Engineer: A methionine on a loop just past an acidic stretch of helix sits at the centre of this site, on a phage tail assembly protein. The target sequence is MALLNKDAILKADDMVFEDIPVPEWGGDIRLKTMTGTQRDAFEDKSMDQRGKDPKMNLTNFRARLLALCIVNEDGRRVFSDGEITLLGQKSANVLERLFNKAREMNGMDDKDVEELTKGFSDVPKEVSTSD

The starting nanobody, numbered sequentially, is QVQLQESGGGLVQAGGSLRLSCAASGSSISKYYMGWYRQAPGKQRELVAVIGSRKTKYADSVKGRFTISRDNAKNTVYLQMDSLRPEDTAVYYCNAIGPYNPDLDYWGQGTQVTVSS

This is the structural model for those sequences.
Amino acid sequence: MALLNKDAILKADDMVFEDIPVPEWGGDIRLKTMTGTQRDAFEDKSMDQRGKDPKMNLTNFRARLLALCIVNEDGRRVFSDGEITLLGQKSANVLERLFNKAREMNGMDDKDVEELTKGFSDVPKEVSTSD
Amino acid sequence: QVQLQESGGGLVQAGGSLRLSCAASGSSISKYYMGWYRQAPGKQRELVAVIGSRKTKYADSVKGRFTISRDNAKNTVYLQMDSLRPEDTAVYYCNAIGPYNPDLDYWGQGTQVTVSS
Repeated sequence: MALLNKDAILKADDMVFEDIPVPEWGGDIRLKTMTGTQRDAFEDKSMDQRGKDPKMNLTNFRARLLALCIVNEDGRRVFSDGEITLLGQKSANVLERLFNKAREMNGMDDKDVEELTKGFSDVPKEVSTSD
Repeated sequence: QVQLQESGGGLVQAGGSLRLSCAASGSSISKYYMGWYRQAPGKQRELVAVIGSRKTKYADSVKGRFTISRDNAKNTVYLQMDSLRPEDTAVYYCNAIGPYNPDLDYWGQGTQVTVSS
């Protein structure tokens, strides 16, 4: 396998899409993984907000991530940055469900080590399971 | 569950220095925004410093005197406190917050810093 050059890297499609049913809204939402630039911007904004007030400002935190990840069939964002407050007006339960899925897709799961260790029993998977 | 353990507090003369350490277990600190907060008697808890993956941020009252840093290999966050003043007297708390899950918000037990005049 040859080493990739710049052109090959830039042409490679490395984004992941997943359609999520949202019966509360009457259809499916398409989630797309973030680019590196989008993830950096999200993290920078989150840090700035946490440093302004002894009480962390969580207003529209979930909607802010989802506005980066919700796309139409062309892969373009459905909500702009200016529309985050509109998205934030939707059901907290629905936003949380979609938010958790978006985090999983982007490798942002914050499951602690104790929960992962709990799932790792004394009966090893490589002994009792086939792959 | 992240568990945080502070150390390095104590009594120090004004103008002196202390280094606080916050050892984390249960998860890598590289996944979290790590911070130091302090609470003086009769006052609200306030931000001292925060360190993320790419940025640091300081309260105006400590800028230039305090330095936050992290060592991901040791899973430890530090607060170097120089030119200490009596108004820096407080309980200092280490904090870990999930950058993508605000419900993951962990605090240490705190360490007392007392700066005598």

Analyst: That is target Met47, cradled by binder Tyr33, Val50 and Lys55. The structures here are models, so every effect on binding is a prediction. Each mutant is built on, and compared with, the incumbent, the best design so far.

Engineer: What does R54F/D105N do?

Analyst: Predicted affinity falls, and no reliable pose emerges. In CDR2, Arg54 gives up a salt bridge to target Asp44 and a hydrogen bond to Asp40's backbone. CDR3's Asp105 has no steady contact to lose, but either mutation could be responsible.

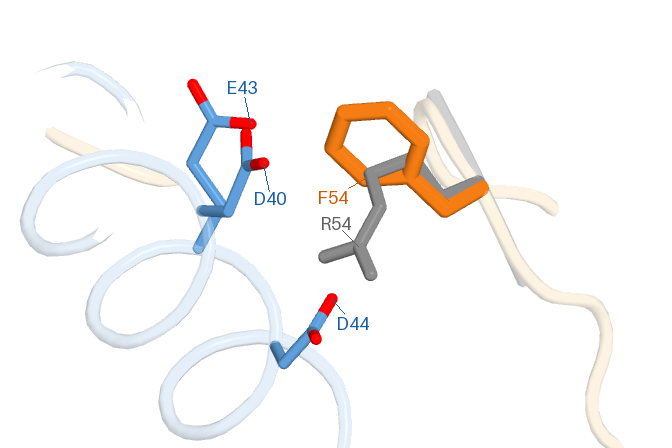
R54F overlaid on the earlier pose near Asp40, Glu43 and Asp44, with the old side chain gray, the new orange and target residues blue. Only one of the repeated predictions is pictured each time, with dashes for its possible hydrogen bonds; the discussion ignores those that don't recur across predictions.

Engineer: And S53P/I97Y/L104I?

Analyst: It is less likely to bind, by the model. Proline lacks the hydroxyl of CDR2's Ser53, and the hydrogen bond to target Glu43 disappears. In CDR3, Tyr97 still lies against target Arg50, while Ile104 only grazes Asp110.

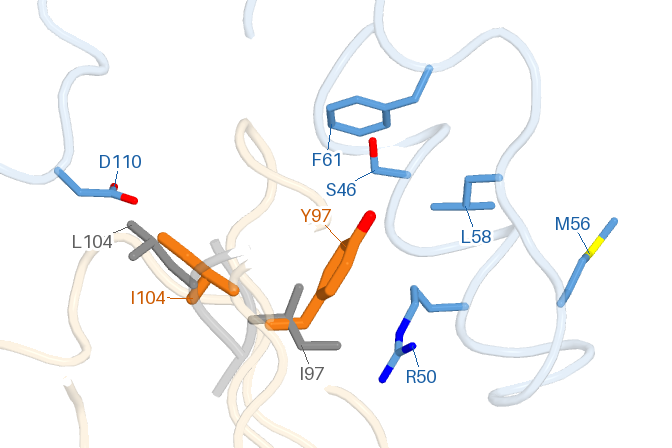
I97Y and L104I with target Arg50, Met56 and Asp110.

Engineer: How about R54Y/Y106R?

Analyst: Predicted affinity falls sharply. Arg54's salt bridge goes again, CDR3's Tyr106 has no steady contact to begin with, and the mutant finds no dependable pose to explain the drop.

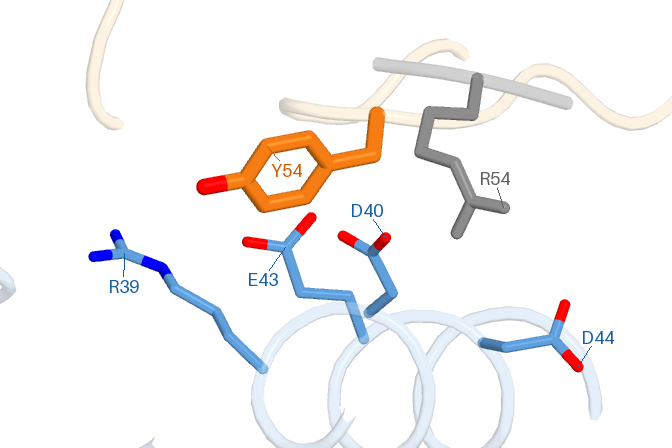
R54Y beside target Asp40, Glu43 and Asp44.

Engineer: What comes of K31S/Y33N/L104G?

Analyst: The model makes it far less likely to bind, with no trustworthy pose. CDR1's Tyr33 covers target Ser46, Met47 and Arg50, and Leu104 meets Asp110, so shrinking both plausibly removes too much surface. Lys31, also in CDR1, has no steady partner here.

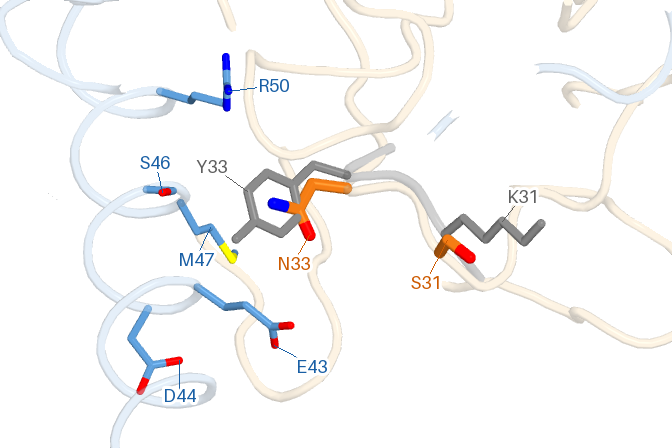
Y33N and K31S overlaid on the earlier pose near target Glu43, Ser46, Met47 and Arg50.

Engineer: Y33F/K57I/Y58K?

Analyst: Predicted affinity rises, making this the incumbent. The pose shifts, and Phe33, without the hydrogen bond to target Glu43's backbone, nestles against Glu43, Ser46, Met47 and Met56. In CDR2, Ile57 trades a hydrogen bond to target Asp48's backbone for packing on Met47 and Gln49, which Lys58 brushes. Greasy side chains probably suit the methionines, though the three mutations share the credit.

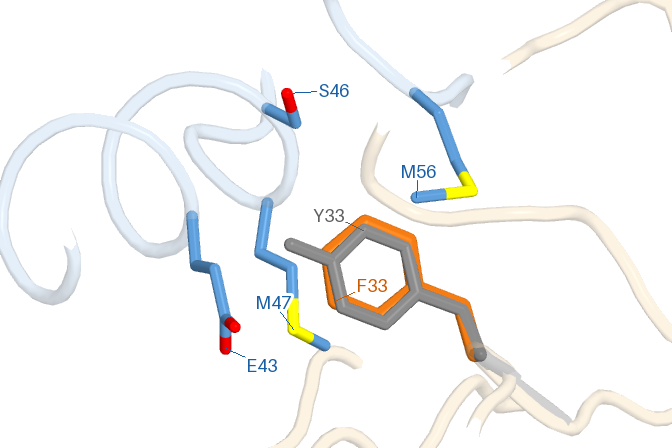
Y33F with target Glu43, Ser46, Met47 and Met56, the old binder overlaid on the new pose.

Engineer: Where does G26L/R54S/Y100H land?

Analyst: It is less likely to bind, by the model. In a shifted pose, CDR3's His100 keeps a hydrogen bond to target Glu43 but loses Tyr100's bond to Arg39. Ser54 replaces the Asp44 salt bridge with a hydrogen bond, and CDR1's Leu26 hardly reaches target Asp112.

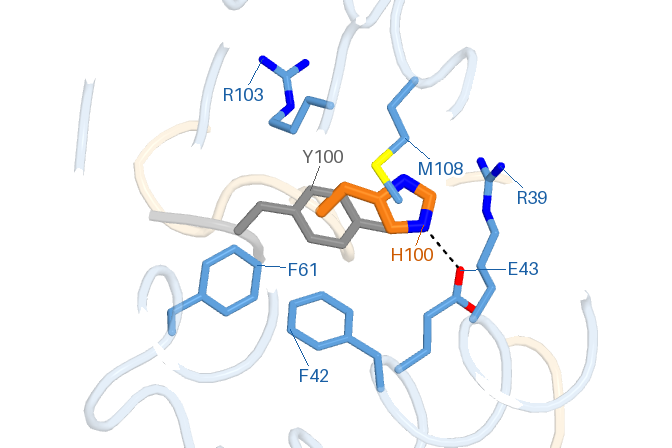
Y100H among target Arg39, Phe42, Glu43 and Met108.

Engineer: And S28D/Y100L/D103E?

Analyst: Predicted affinity falls. Leu100 fits against target Phe42 and Met108, but its side chain cannot hydrogen-bond to Arg39 or Glu43. CDR3's Glu103 gains a salt bridge to target Arg62 while remaining near the like-charged Glu96. CDR1's Asp28 makes no lasting contact.

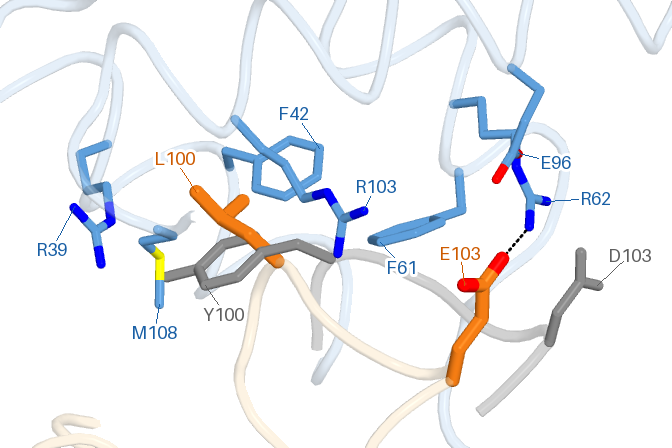
Y100L and D103E with target Arg39, Phe42, Arg62 and Glu96.

Engineer: What about G52W/P102I?

Analyst: By the model, it is less likely to bind. CDR2's Trp52 adds contacts with target Glu43 and Met47, and CDR3's Ile102 reaches Leu58 as well as Phe61. But the pose moves and binder Phe33 leaves Glu43 and Met56, so the added bulk may displace better packing.

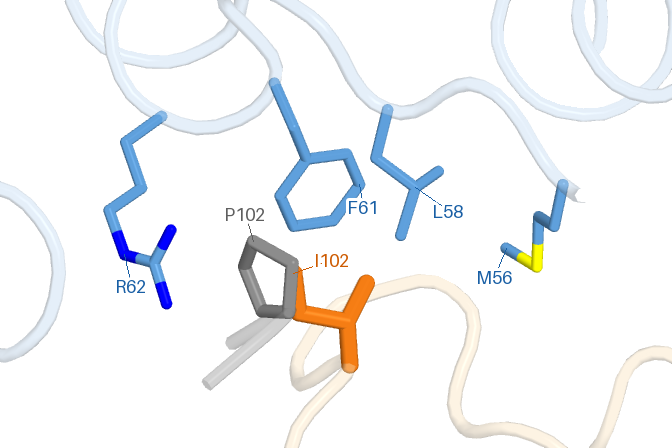
P102I near target Leu58 and Phe61.

Engineer: R54F/P99L?

Analyst: This one is more likely to bind, by the model, and becomes the incumbent. Phe54 lies along target Asp40 and Glu43, and binder Lys55 takes over the Asp44 salt bridge. In CDR3, Leu99 rests on Glu43, where proline only skimmed Phe42 and Phe61. The background and partner mutation both differ from the earlier R54F mutant, so context seems to matter.

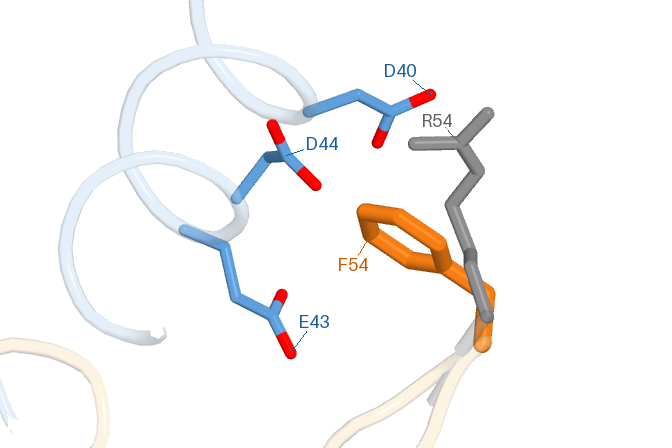
R54F against target Asp40, Glu43 and Asp44.

Engineer: How does K31S/I97L fare?

Analyst: Predicted affinity rises, and both mutations carry forward. Leu97 settles onto target Met56 and Leu58, which isoleucine scarcely reached. Moving the side chain's branch outward may improve that hydrophobic fit. Ser31 gives up the hydrogen bond that Lys31 makes to target Lys111's backbone in the preceding design.

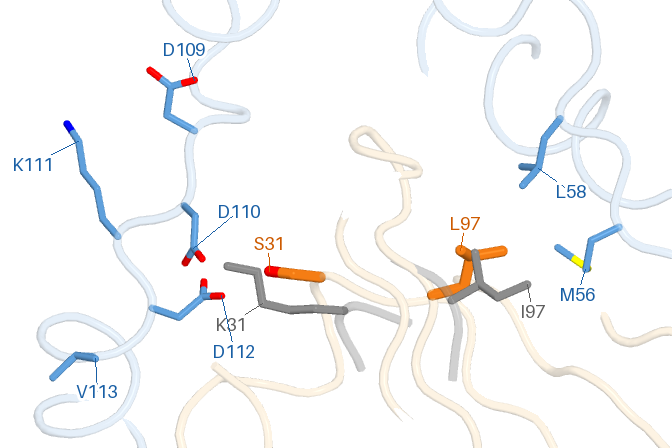
K31S and I97L with target Met56, Leu58 and Lys111.

Engineer: S27Q/Y100F/L104I?

Analyst: Here predicted affinity falls. Phe100 keeps the packing on target Arg39, Phe42 and Met108 but lacks the hydroxyl that bonds to Arg39, the likeliest cost. CDR1's Gln27 and CDR3's Ile104 stay as peripheral as the residues they replace.

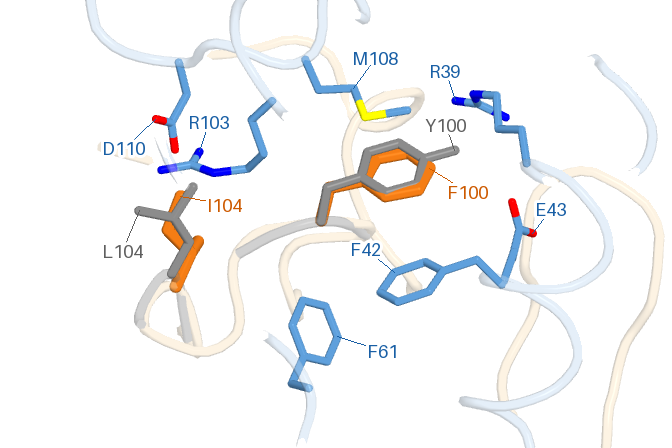
Y100F and L104I with target Arg39, Phe42, Met108 and Asp110.

Engineer: And T56A/K58Y?

Analyst: Predicted affinity is essentially unchanged, so the incumbent stays. CDR2's position 56 only brushes target Met47 and Gln49 either way. Tyr58 loses Lys58's backbone hydrogen bond to Gln49, and Ile57 slips off target Pro54, at little apparent cost.

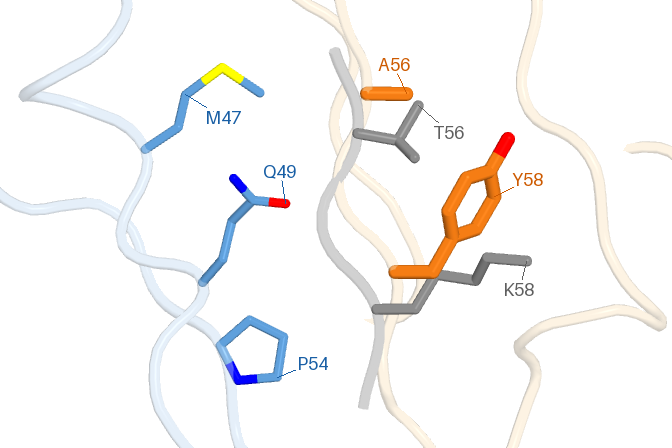
T56A and K58Y near target Met47, Gln49 and Pro54.

Engineer: What happens with S31R/K58Y/L99K?

Analyst: It is much less likely to bind, by the model. Arg31 bonds to target Asp109's backbone, but Lys99 loses leucine's packing on Glu43 and Tyr58 loses the Gln49 bond. The pose shifts, taking Phe33 off target Met56 and the binder's framework Leu47 off target Pro54 and Lys55. Since K58Y is tolerated alongside T56A, the new charges are likelier causes.

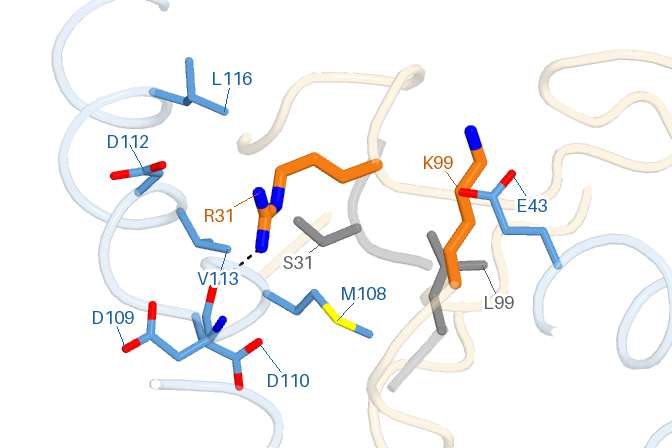
S31R and L99K with target Glu43, Asp109 and Asp110.

Engineer: S28I/K55Y/D103Q?

Analyst: Predicted affinity falls steeply, and no convincing pose remains. Binder Lys55 and Asp103 form salt bridges with target Asp44 and Arg62, and neutral replacements can make neither. That may explain the drop, as Ser28 is only a fringe contact.

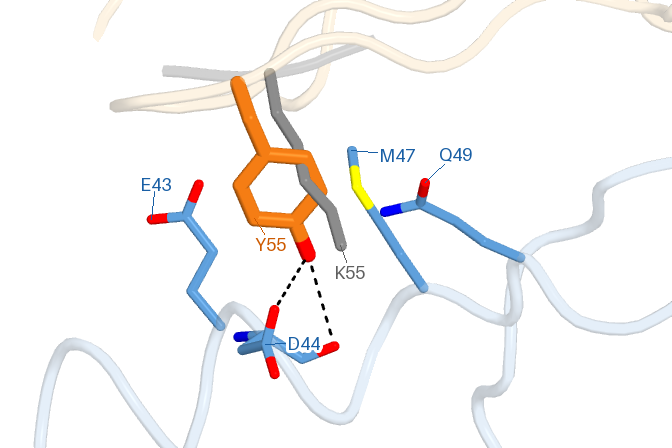
K55Y near target Asp44 and Met47.

Engineer: What of F54R/L97Y?

Analyst: The model finds it far less likely to bind. Arg54 forms salt bridges with target Asp40 and Asp44, yet the pose shifts. Tyr97 swaps target Met56 for Arg50, and Phe33 loses Met56 too. Tyrosine may be too bulky there, though its effect is not isolated.

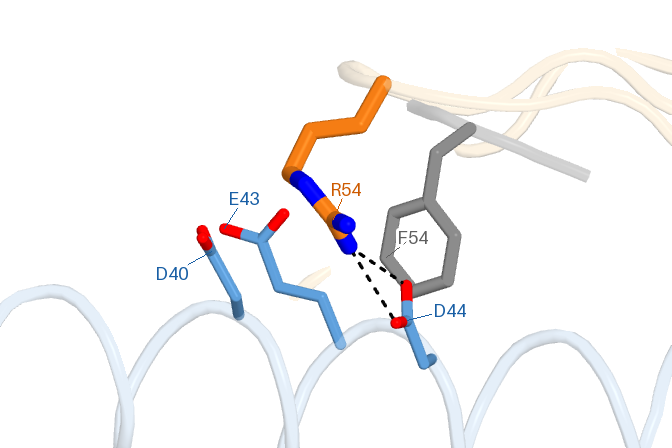
F54R beside target Asp40, Glu43 and Asp44.

Engineer: And I51F/A59V?

Analyst: Predicted affinity falls. In CDR2, Phe51 reaches target Val127, while Val59 merely skims the loop around Pro54. Binder Val50 loses its packing on target Met47, and binder Phe54 and Lys55 lose theirs on Asp44, suggesting that larger neighbours unsettle CDR2.

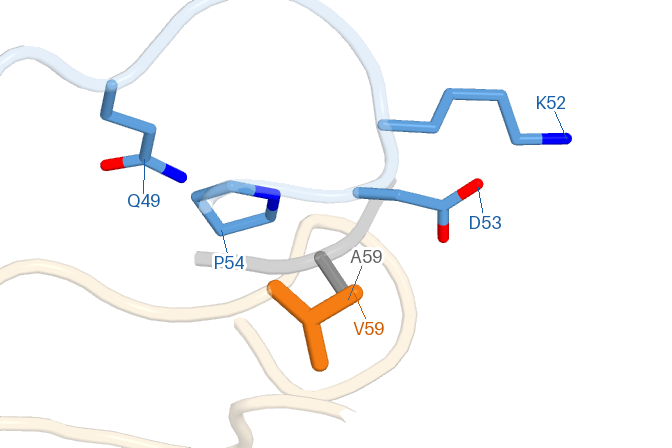
A59V near target Lys52, Asp53 and Pro54.

Engineer: Which design comes out best?

Analyst: The one carrying K31S/Y33F/R54F/K57I/Y58K/I97L/P99L. Its predicted affinity is far above the start's, and its interface is confidently modelled. Its sequence is QVQLQESGGGLVQAGGSLRLSCAASGSSISSYFMGWYRQAPGKQRELVAVIGSFKTIKADSVKGRFTISRDNAKNTVYLQMDSLRPEDTAVYYCNALGLYNPDLDYWGQGTQVTVSS

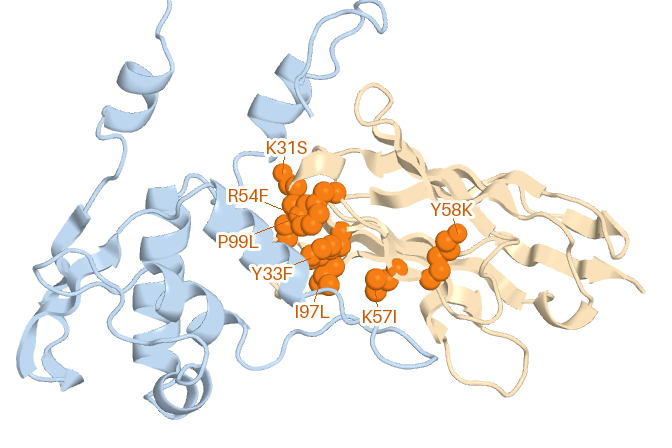
The final complex, with the target pale blue, the binder pale orange and side chains that differ from the start as orange spheres.

Engineer: So what does this target want from a binder?

Analyst: The predictions favor hydrophobic cover for target Met47, Met56 and Leu58, supplied by binder Phe33, Val50, Ile57 and Leu97. Along the acidic helix they favor packing from Phe54 and Leu99, with Ser53 hydrogen-bonding to target Glu43 and binder Lys55 pairing with Asp44. In CDR3, they favor Asp103 opposite target Arg62, and tyrosine at 100, its ring on Phe42 and Met108 and its hydroxyl on Arg39.

They disfavor mutants that replace Tyr100, shrink position 33, put tyrosine at 97, add bulk at 51 or 52, or remove both charges at 55 and 103, although each of these comes with other mutations. An extra salt bridge does not appear to make up for lost packing around the methionines.